Side-chain swaps in a minibinder against a DUF3168 protein

The binder covers one face of a β-sheet, and the loops beside it, on a DUF3168 domain-containing protein from Bacillota. This surface offers a cluster of aromatic rings, an exposed strand bearing aliphatic side chains, a threonine-rich loop and a polar patch around a glutamate.

Target sequence: MSPEQKVFTRLRRLCVNLFGADSVYDYLPPADVSYPFVFIGEQFAQTYREHKDGRNKDTQTTIHVWHNDYKKRGELSSMIHQIEDAIAKEFGVNGENYSSQIIVDNTTSVALMHGIIEPNIKI

Starting design, a minibinder of 64 residues: DNRIILEAHYDKVVRYRNPLGDTVYLDIFRVRWDDGSLGLWGVLVHIIVRDGRVTVEISTTEVN

Here is the predicted structure of the unmutated complex.
């Protein structure tokens, strides 16, 4: 298993431990999916050199949290914070660099709340 | 919220599939509002495929 696949697997396990396997997807969920749910998606790896004799690699994985109840923004925010805390515990200094945002996606037939977490994990 | 954006600087794009299967490009801008506050503003480009047709919808949202 590649180093970046290992990071993806670890991130998925953290989310499953937090919310249960039935709430975590790495593929497009069915139309009748139960909200809220987590989608672990797009991953990229970048190699860069910090020393002459070695290479470092960052992985960027986007984690999405979806909710369909505008009255539960606090629940969405709590899920994001739990994921961020789990990443910090799992990866330590190698996972300190991340960002997160919440948007409302109004172009769907039902307005959805969307949490976006972009961890950058050094491997 | 009736604030007006005075300055906008491109930050990044997030590309994803939404739960309906549409491809979405979220362009995020760092903005300064007319009350002096700083924030994030999003431009959403939805690429929607239905019944063999492709529709592109553009909208905006505040990013928090």
């Amino acid at each position: 298993m590649s180093p970046e696949q290992k990071v993806f697997t670890r991130l998925r396990r953290l989310c499953v431990n937090l919310f249960g396997a039935d709430s975590v997807y790495d593929y497009l969920p069915p139309a009748d999916v139960s909200y809220p749910f987590v989608f672990i998606g797009e991953q990229f790896a970048q190699t860069y050199r910090e020393h002459k004799d070695g290479r470092n690699k960052d992985t960027q994985t986007t984690i999405h949290v979806w909710h369909n109840d505008y009255k539960k923004r606090g629940e969405l925010s709590s899920m994001i914070h739990q994921i961020e805390d789990a990443i910090a515990k799992e990866f330590g200094v190698n996972g300190e660099n991340y960002s997160s945002q919440i948007i409302v996606d109004n172009t769907t037939s039902v307005a959805l709340m969307h949490g976006i977490i972009e961890p950058n994990i050094k491997i | 919220d009736n604030r007006i954006i005075l300055e906008a600087h491109y930050d990044k794009v997030v590309r994803y599939r939404n739960p309906l299967g549409d491809t979405v490009y979220l362009d995020i801008f760092r903005v300064r509002w007319d009350d002096g506050s700083l924030g994030l503003w999003g431009v959403l480009v939805h690429i929607i495929v239905r019944d063999g047709r492709v529709t592109v919808e553009i909208s905006t949202t505040e990013v928090n």

All structures here are models, and each effect on binding comes from a calculation on the interface rather than from an experiment.

At the start, binder Tyr16, Asn18 and Pro19 gather around target Trp66 in the aromatic cluster. Binder Leu26, Thr61 and Val63 cover target Ile103 on the exposed strand, binder Leu20 and His46 meet the threonine-rich loop, and binder Lys12 reaches target Glu118. Every swap is made in the binder, on the running best, and is judged against that design.

1. Once Val14Tyr is introduced, the binder is predicted to hold the target about as before. In the first strand, valine only grazes target Ile116 and Glu118. Tyrosine rests against both and hydrogen-bonds to target Gln101 and Glu118. The new bonds may simply repay the cost of taking these polar groups out of water. The starting design remains the running best.

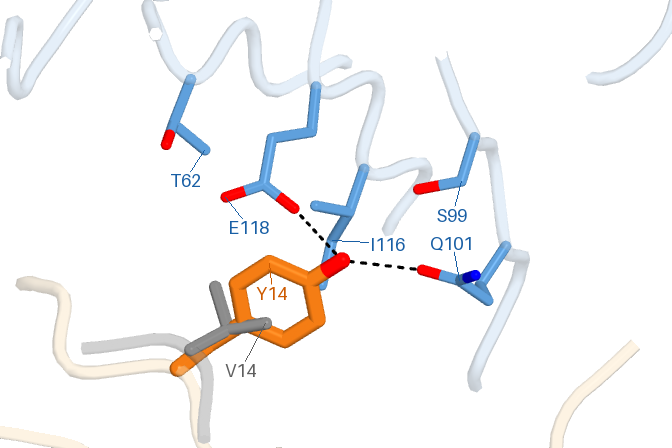
Val14Tyr, with the old side chain in gray, the new one in orange, and target residues including Gln101, Ile116 and Glu118 in blue. Here and below, any dashes link polar atoms that lie close in one sampled model; the text follows the consensus of the predictions, so the two can differ.

2. The predicted effect of Pro19Glu on binding is strongly negative. This loop proline nestles against target Phe37, Trp66 and Leu112, whereas the glutamate variant cannot be placed reliably on the target. A likely reason is that a flexible, charged side chain replaces a rigid, nonpolar ring in a hydrophobic setting. Proline stays.

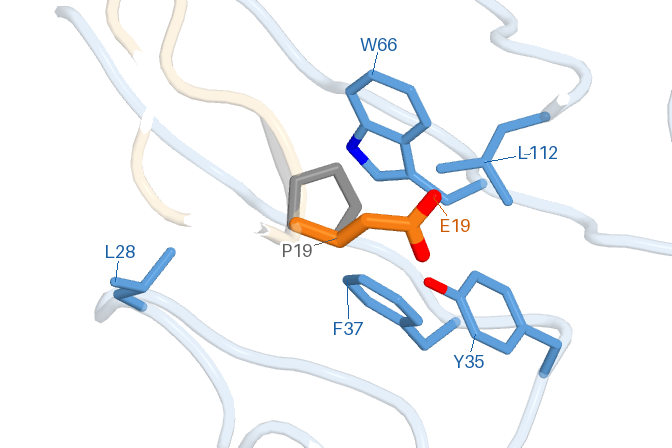
Pro19Glu, laid onto the earlier design's pose, with target Phe37, Trp66 and Leu112.

3. For Ile28Val, the computed verdict is roughly neutral for binding. Isoleucine in the second strand just brushes target Gln101, and the shorter valine keeps no lasting contact. Meanwhile, binder Lys12 gains a hydrogen bond to that glutamine. The missing methyl group seems to matter little, and the swap is not carried forward.

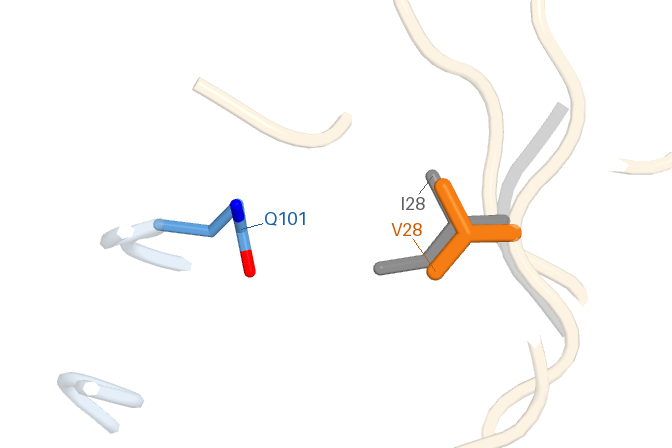
Ile28Val beside target Gln101.

4. Should Arg15Lys be made, recognition of the target is expected to improve. Arginine in the first strand has only a glancing contact with target Glu42, and lysine keeps the positive charge without any persistent partner. Elsewhere, binder Leu44 settles against target Asp105, while binder His46 loses its hydrogen bond to target Thr107. These changes do not clearly explain the gain. This variant becomes the running best.

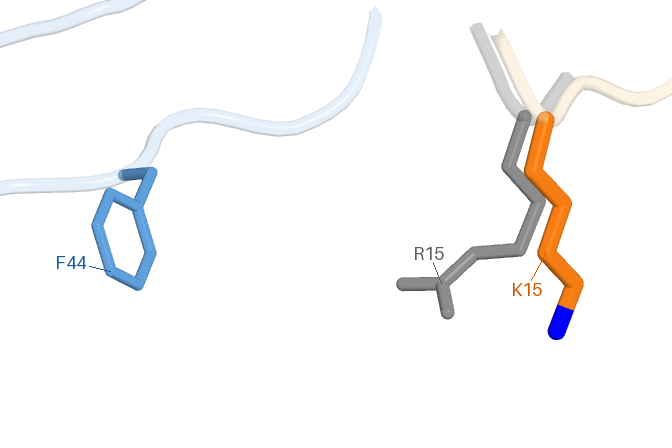
Arg15Lys with target Phe44.

5. With Asn2Asp in place, the binder is predicted to hold the target more loosely. The position lies in a loop at the binder's amino terminus, and neither side chain engages the target consistently. The swap adds a negative charge with little change in shape, but the contacts offer no explanation for the loss. Asparagine is kept.

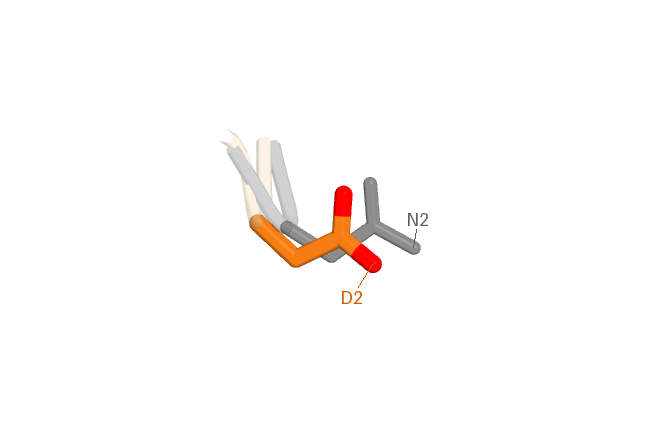
Asn2Asp, with no target residue near enough to be drawn.

6. The effect of Leu44Asn on modelled binding is sharply negative. Leucine in the third strand lies against target Asp105. Asparagine gives up that contact, and binder Thr61 also loses its hydrogen bond to the backbone of target Val104. Asparagine is polar and generally less suited to a β-strand, so it may unsettle the neighboring interface too. Leucine remains.

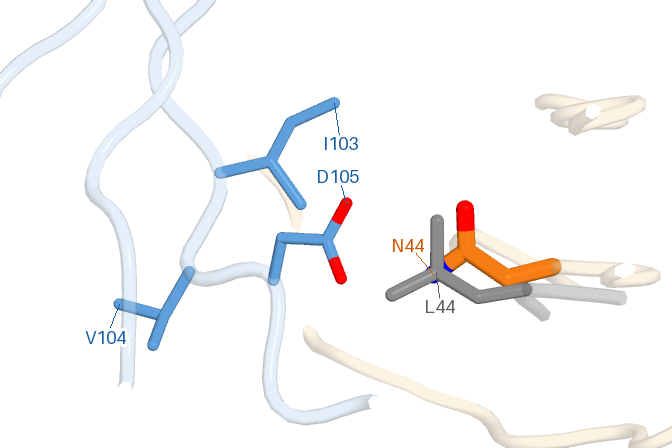
Leu44Asn with target Ile103, Val104 and Asp105.

7. The change is Tyr16Phe, and the predicted verdict is destabilizing for binding. Tyrosine in the first strand sits against target His64, Trp66 and His114, and hydrogen-bonds to His114. Phenylalanine keeps the ring contacts but lacks the hydroxyl for that bond. This loss probably accounts for the decline, which a new contact between binder Leu44 and target Ile103 does not offset. The running best keeps tyrosine.

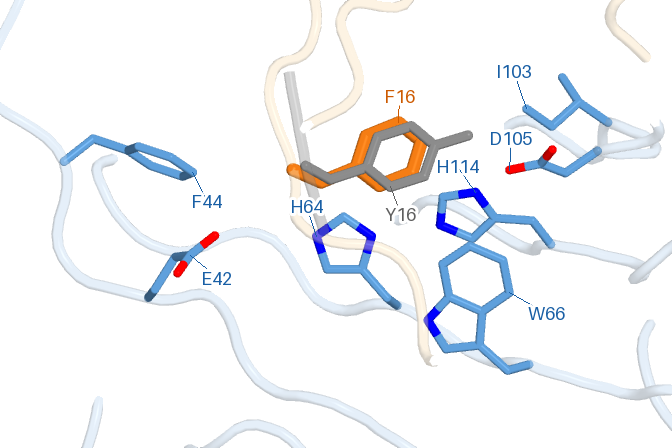
Tyr16Phe among target His64, Trp66, Asp105 and His114.

8. If Arg17Trp is made, recognition of the target is expected to deteriorate severely. Arginine in the first strand only skims target Leu28 and Trp66, and with tryptophan the model finds no dependable arrangement of the complex. An aromatic ring might seem suited to such neighbors, but the broad, rigid indole may not fit where a flexible arginine does. The swap is dropped.

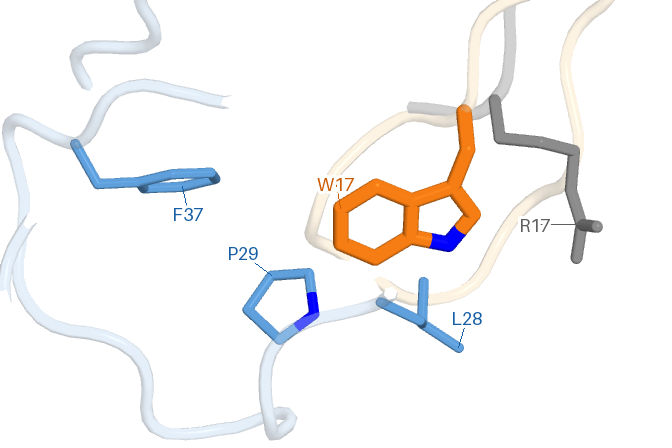
Arg17Trp with target Leu28, Pro29 and Phe37.

9. Once Lys12Asp is introduced, the binder is predicted to bind far more loosely. Lysine in the first strand hydrogen-bonds to target Ser99 and forms a salt bridge with target Glu118. Aspartate pairs with target Arg49 instead, and the binder shifts position. Binder Tyr16 gains a hydrogen bond to target Asp105, while binder Thr61 loses its bond to the backbone of target Val104. The reversed charge plausibly finds a partner at the expense of the overall fit. Lysine stays.

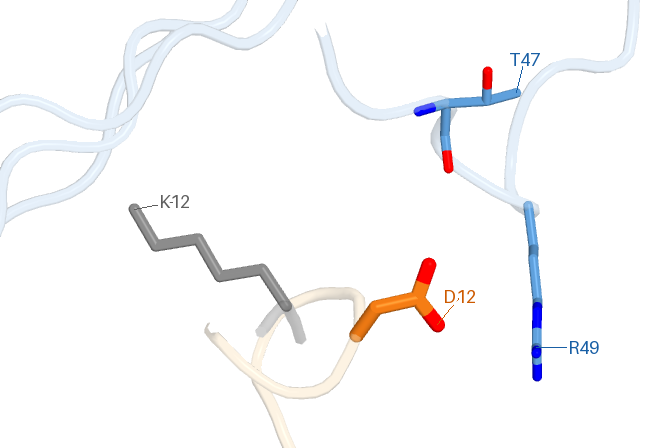
Lys12Asp, with the old binder laid onto the new pose, near target Thr47 and Arg49.

10. The computed effect of Leu26Arg on binding is strongly negative. Leucine in the second strand helps cover target Ile103, and the arginine variant yields no trustworthy placement. Burying a charged guanidinium group against an aliphatic side chain is generally costly, which is a reasonable guess at the cause. The running best is unchanged.

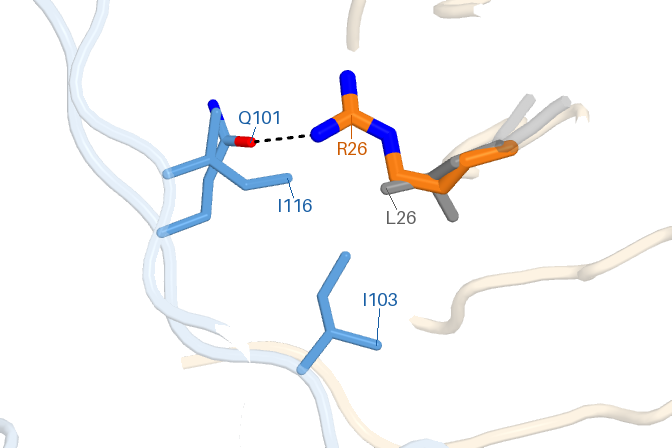
Leu26Arg with target Gln101, Ile103 and Ile116.

11. For Gly21Tyr, the predicted verdict is highly destabilizing for binding. Glycine at the start of the second strand lightly touches target Leu28, and how the tyrosine variant would sit is uncertain. Glycine takes little room and allows backbone angles that other residues resist, so either crowding or strain could be responsible. Glycine is retained.

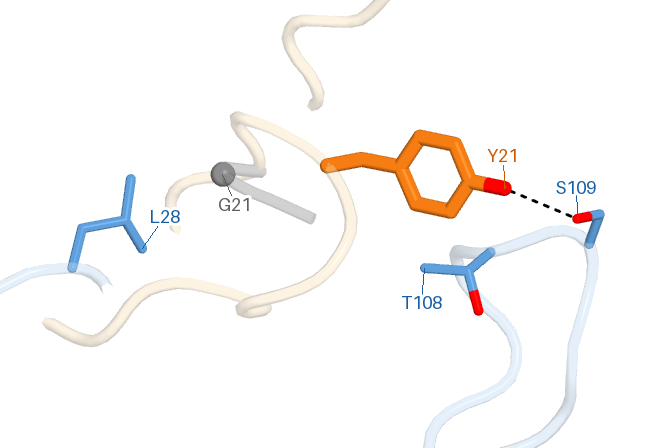
Gly21Tyr with target Leu28, Thr108 and Ser109.

12. Should Lys12Gln be made, recognition of the target is expected to deteriorate. The hydrogen bond to target Ser99 and the salt bridge to target Glu118 give way to faint contacts with target Glu50, Gln101 and Glu118. The loss is smaller than with aspartate. This order, positive ahead of neutral ahead of negative, suggests that charge matters at binder position 12. Lysine is again kept.

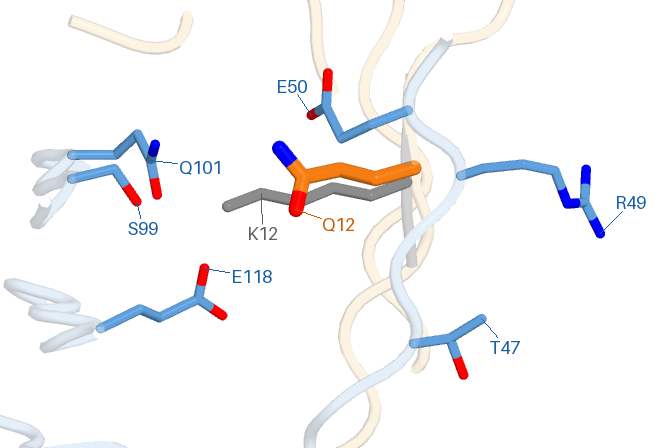
Lys12Gln with target Glu50, Ser99, Gln101 and Glu118.

13. With Pro19Ser in place, the binder is predicted to hold the target much more loosely. In the running best, the loop proline contacts target Tyr35, Phe37, Trp66 and Leu112, while the serine variant has no well-defined position on the target. Serine is small and uncharged, so charge alone is unlikely to explain the glutamate result. Both variants point to the value of proline's ring, which stays.

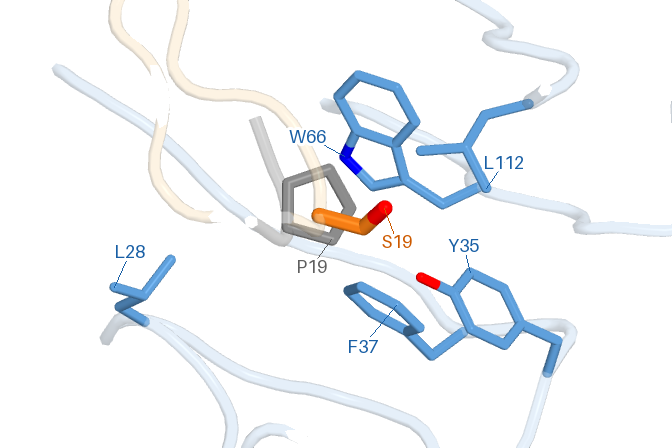
Pro19Ser, laid onto the earlier design's pose, with target Tyr35, Phe37, Trp66 and Leu112.

14. The predicted effect of Tyr16Trp on binding is about neutral. Tryptophan loses the hydrogen bond to target His114 but keeps the ring contacts and extends to target Ile103 and Ile116. Binder Asn18 leaves target Trp66 to hydrogen-bond with target Thr107, binder Pro19 trades target Leu112 for Thr108, and binder Leu44 parts from target Asp105. Broader packing and the new bonds may make up for the missing hydroxyl in a way phenylalanine cannot. The running best keeps tyrosine.

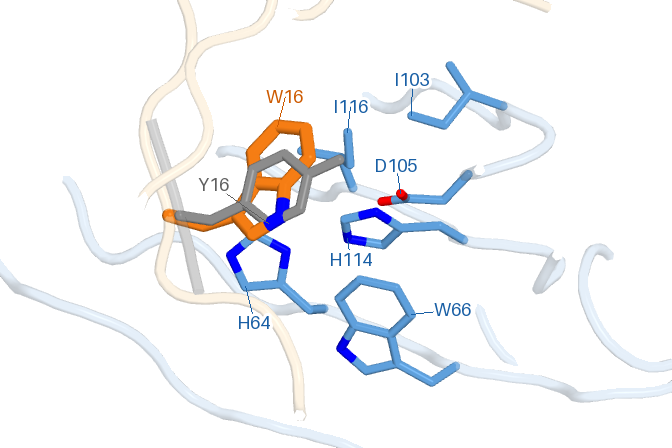
Tyr16Trp among target His64, Trp66, Ile103, His114 and Ile116.

15. The change is His46Trp, and the computed verdict is destabilizing for binding. Histidine in the third strand hydrogen-bonds to target Asp105 and leans on target Thr107. Tryptophan keeps the latter contact and reaches target Ile103, but loses the bond. Binder Leu44 moves from target Asp105 to Ile103, and binder Ile48 meets target Thr107. Binder Leu26, however, leaves target Ile103, and binder Tyr16 loses its bond to target His114. The larger ring seems to displace useful neighbors, and the swap is discarded.

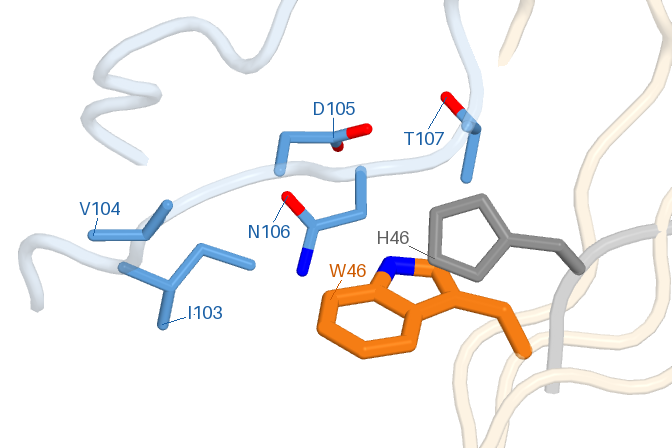
His46Trp, with the old binder laid onto the new pose, beside target Ile103, Asp105 and Thr107.

16. If Asp11Val is made, recognition of the target is expected to improve greatly. Neither residue at this first-strand position holds a contact with the target, but other positions change partners. Binder Tyr16 moves its hydrogen bond from target His114 to Asp105, and binder Arg17 gains a backbone hydrogen bond to target Glu42. Binder Asn18 leaves target Trp66 and bonds to the backbone of target Thr107, while binder Leu44 leaves target Asp105. The β-branched valine favors strands much more than aspartate does and may steady this one, although the contacts do not establish that. This variant becomes the running best.

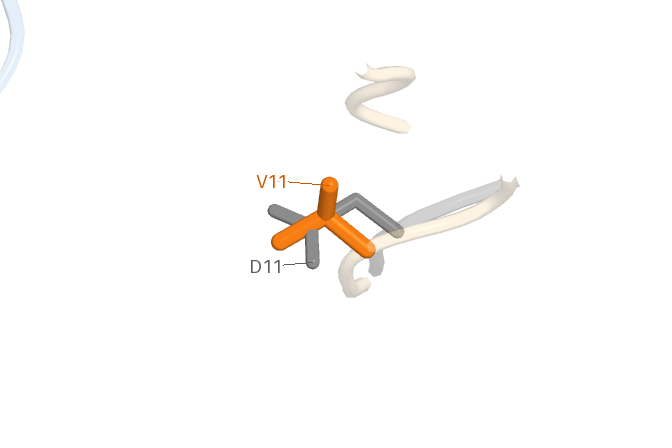
Asp11Val, with no target residue close enough to appear.

17. Once Thr61Tyr is introduced, the binder is predicted to bind far more weakly. Threonine in the fourth strand rests on target Ile103 and hydrogen-bonds to the backbone of target Val104. Tyrosine retains such a bond but lies against Val104 instead of Ile103. The contact changes that came with Asp11Val are also reversed, suggesting that the bulky ring alters the seating of the whole binder. Threonine stays.

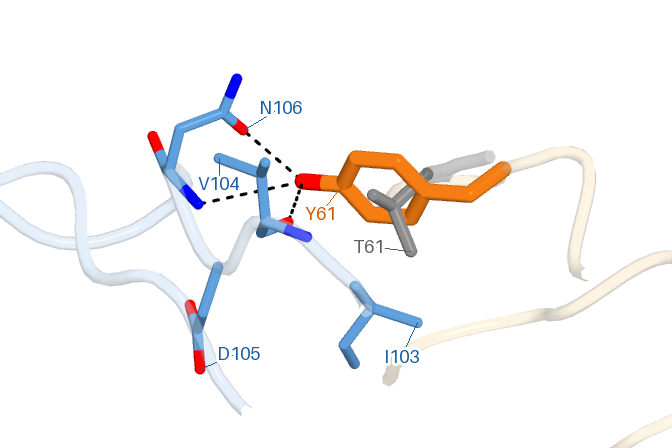
Thr61Tyr with target Ile103, Val104, Asp105 and Asn106.

18. The effect of Glu62Leu on modelled binding is essentially neutral. Glutamate in the fourth strand makes only marginal contact with target Ile102, Ile103 and Val104, and leucine likewise just grazes the isoleucines. Side chains alternate faces along a strand, so this one probably points away from the surface that binder Thr61 covers. The swap is not carried forward.

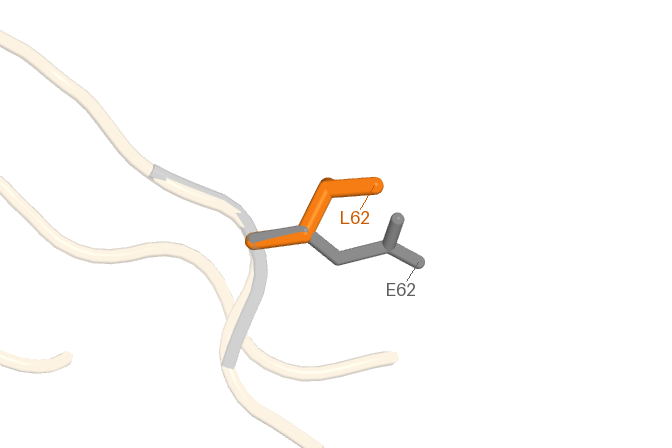
Glu62Leu, with no target residue within drawing distance.

19. For Pro19His, the predicted verdict is strongly destabilizing for binding. The loop proline now fits against target Phe37, Trp66, Thr108 and Leu112, of which histidine keeps only Phe37 and Leu112. Binder Val14 gains contact with target Glu118, but binder His46 loses its hydrogen bond to the backbone of target Thr107. Like glutamate and serine, histidine apparently cannot reproduce proline's compact shape and backbone restraint. Proline is retained.

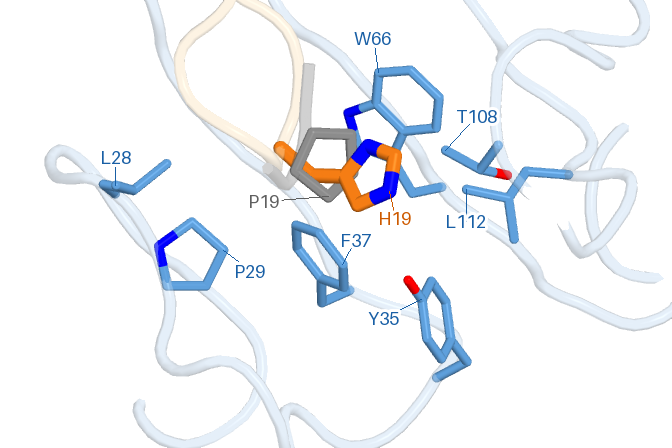
Pro19His with target Phe37, Trp66, Thr108 and Leu112.

The best design overall is Asp11Val/Arg15Lys, which is predicted to bind far better than the starting design and has a confidently modelled interface.

Final sequence: DNRIILEAHYVKVVKYRNPLGDTVYLDIFRVRWDDGSLGLWGVLVHIIVRDGRVTVEISTTEVN

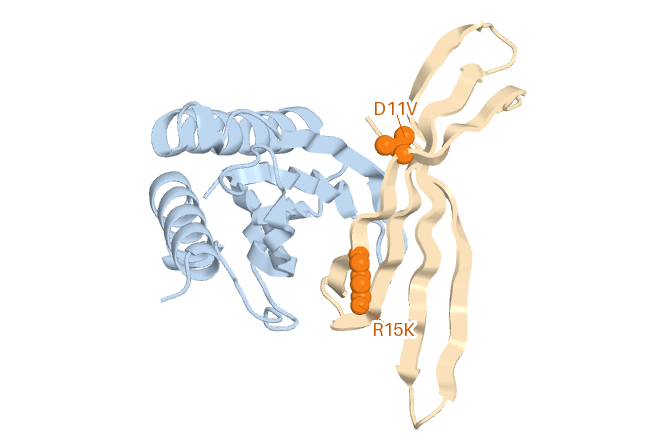
The whole final complex, with the target in pale blue, the binder in pale orange and the side chains changed by Asp11Val/Arg15Lys as orange spheres.

At the target's aromatic cluster, the predictions favor proline at binder position 19, against target Phe37, Trp66 and Leu112. They also favor a large aromatic residue at binder position 16, against target His64, Trp66 and His114. Tyrosine with its hydrogen bond and tryptophan with its wider reach do about equally well, while phenylalanine falls short. At the polar patch, they favor a positive charge at binder position 12, paired with target Glu118.

Along the exposed strand and its loop, the preferred binder residues are leucine at positions 26 and 44, histidine at 46 and a compact threonine at 61. Together these cover target Ile103 and Thr107. In the final model, binder Asn18, His46, Thr61 and Asn64 also hydrogen-bond to the target's backbone along this stretch.

The predictions argue against arginine or asparagine in place of binder Leu26 or Leu44, respectively, against aspartate at binder position 2, and against bulky aromatic rings at binder positions 17, 21, 46 and 61. Binder positions 14, 28 and 62 tolerate the swaps tried. Both gains come from residues with no lasting target contact, so the predictions favor preserving the side chains that carry the interface while placing valine at position 11 and lysine at position 15 of the binder's first strand.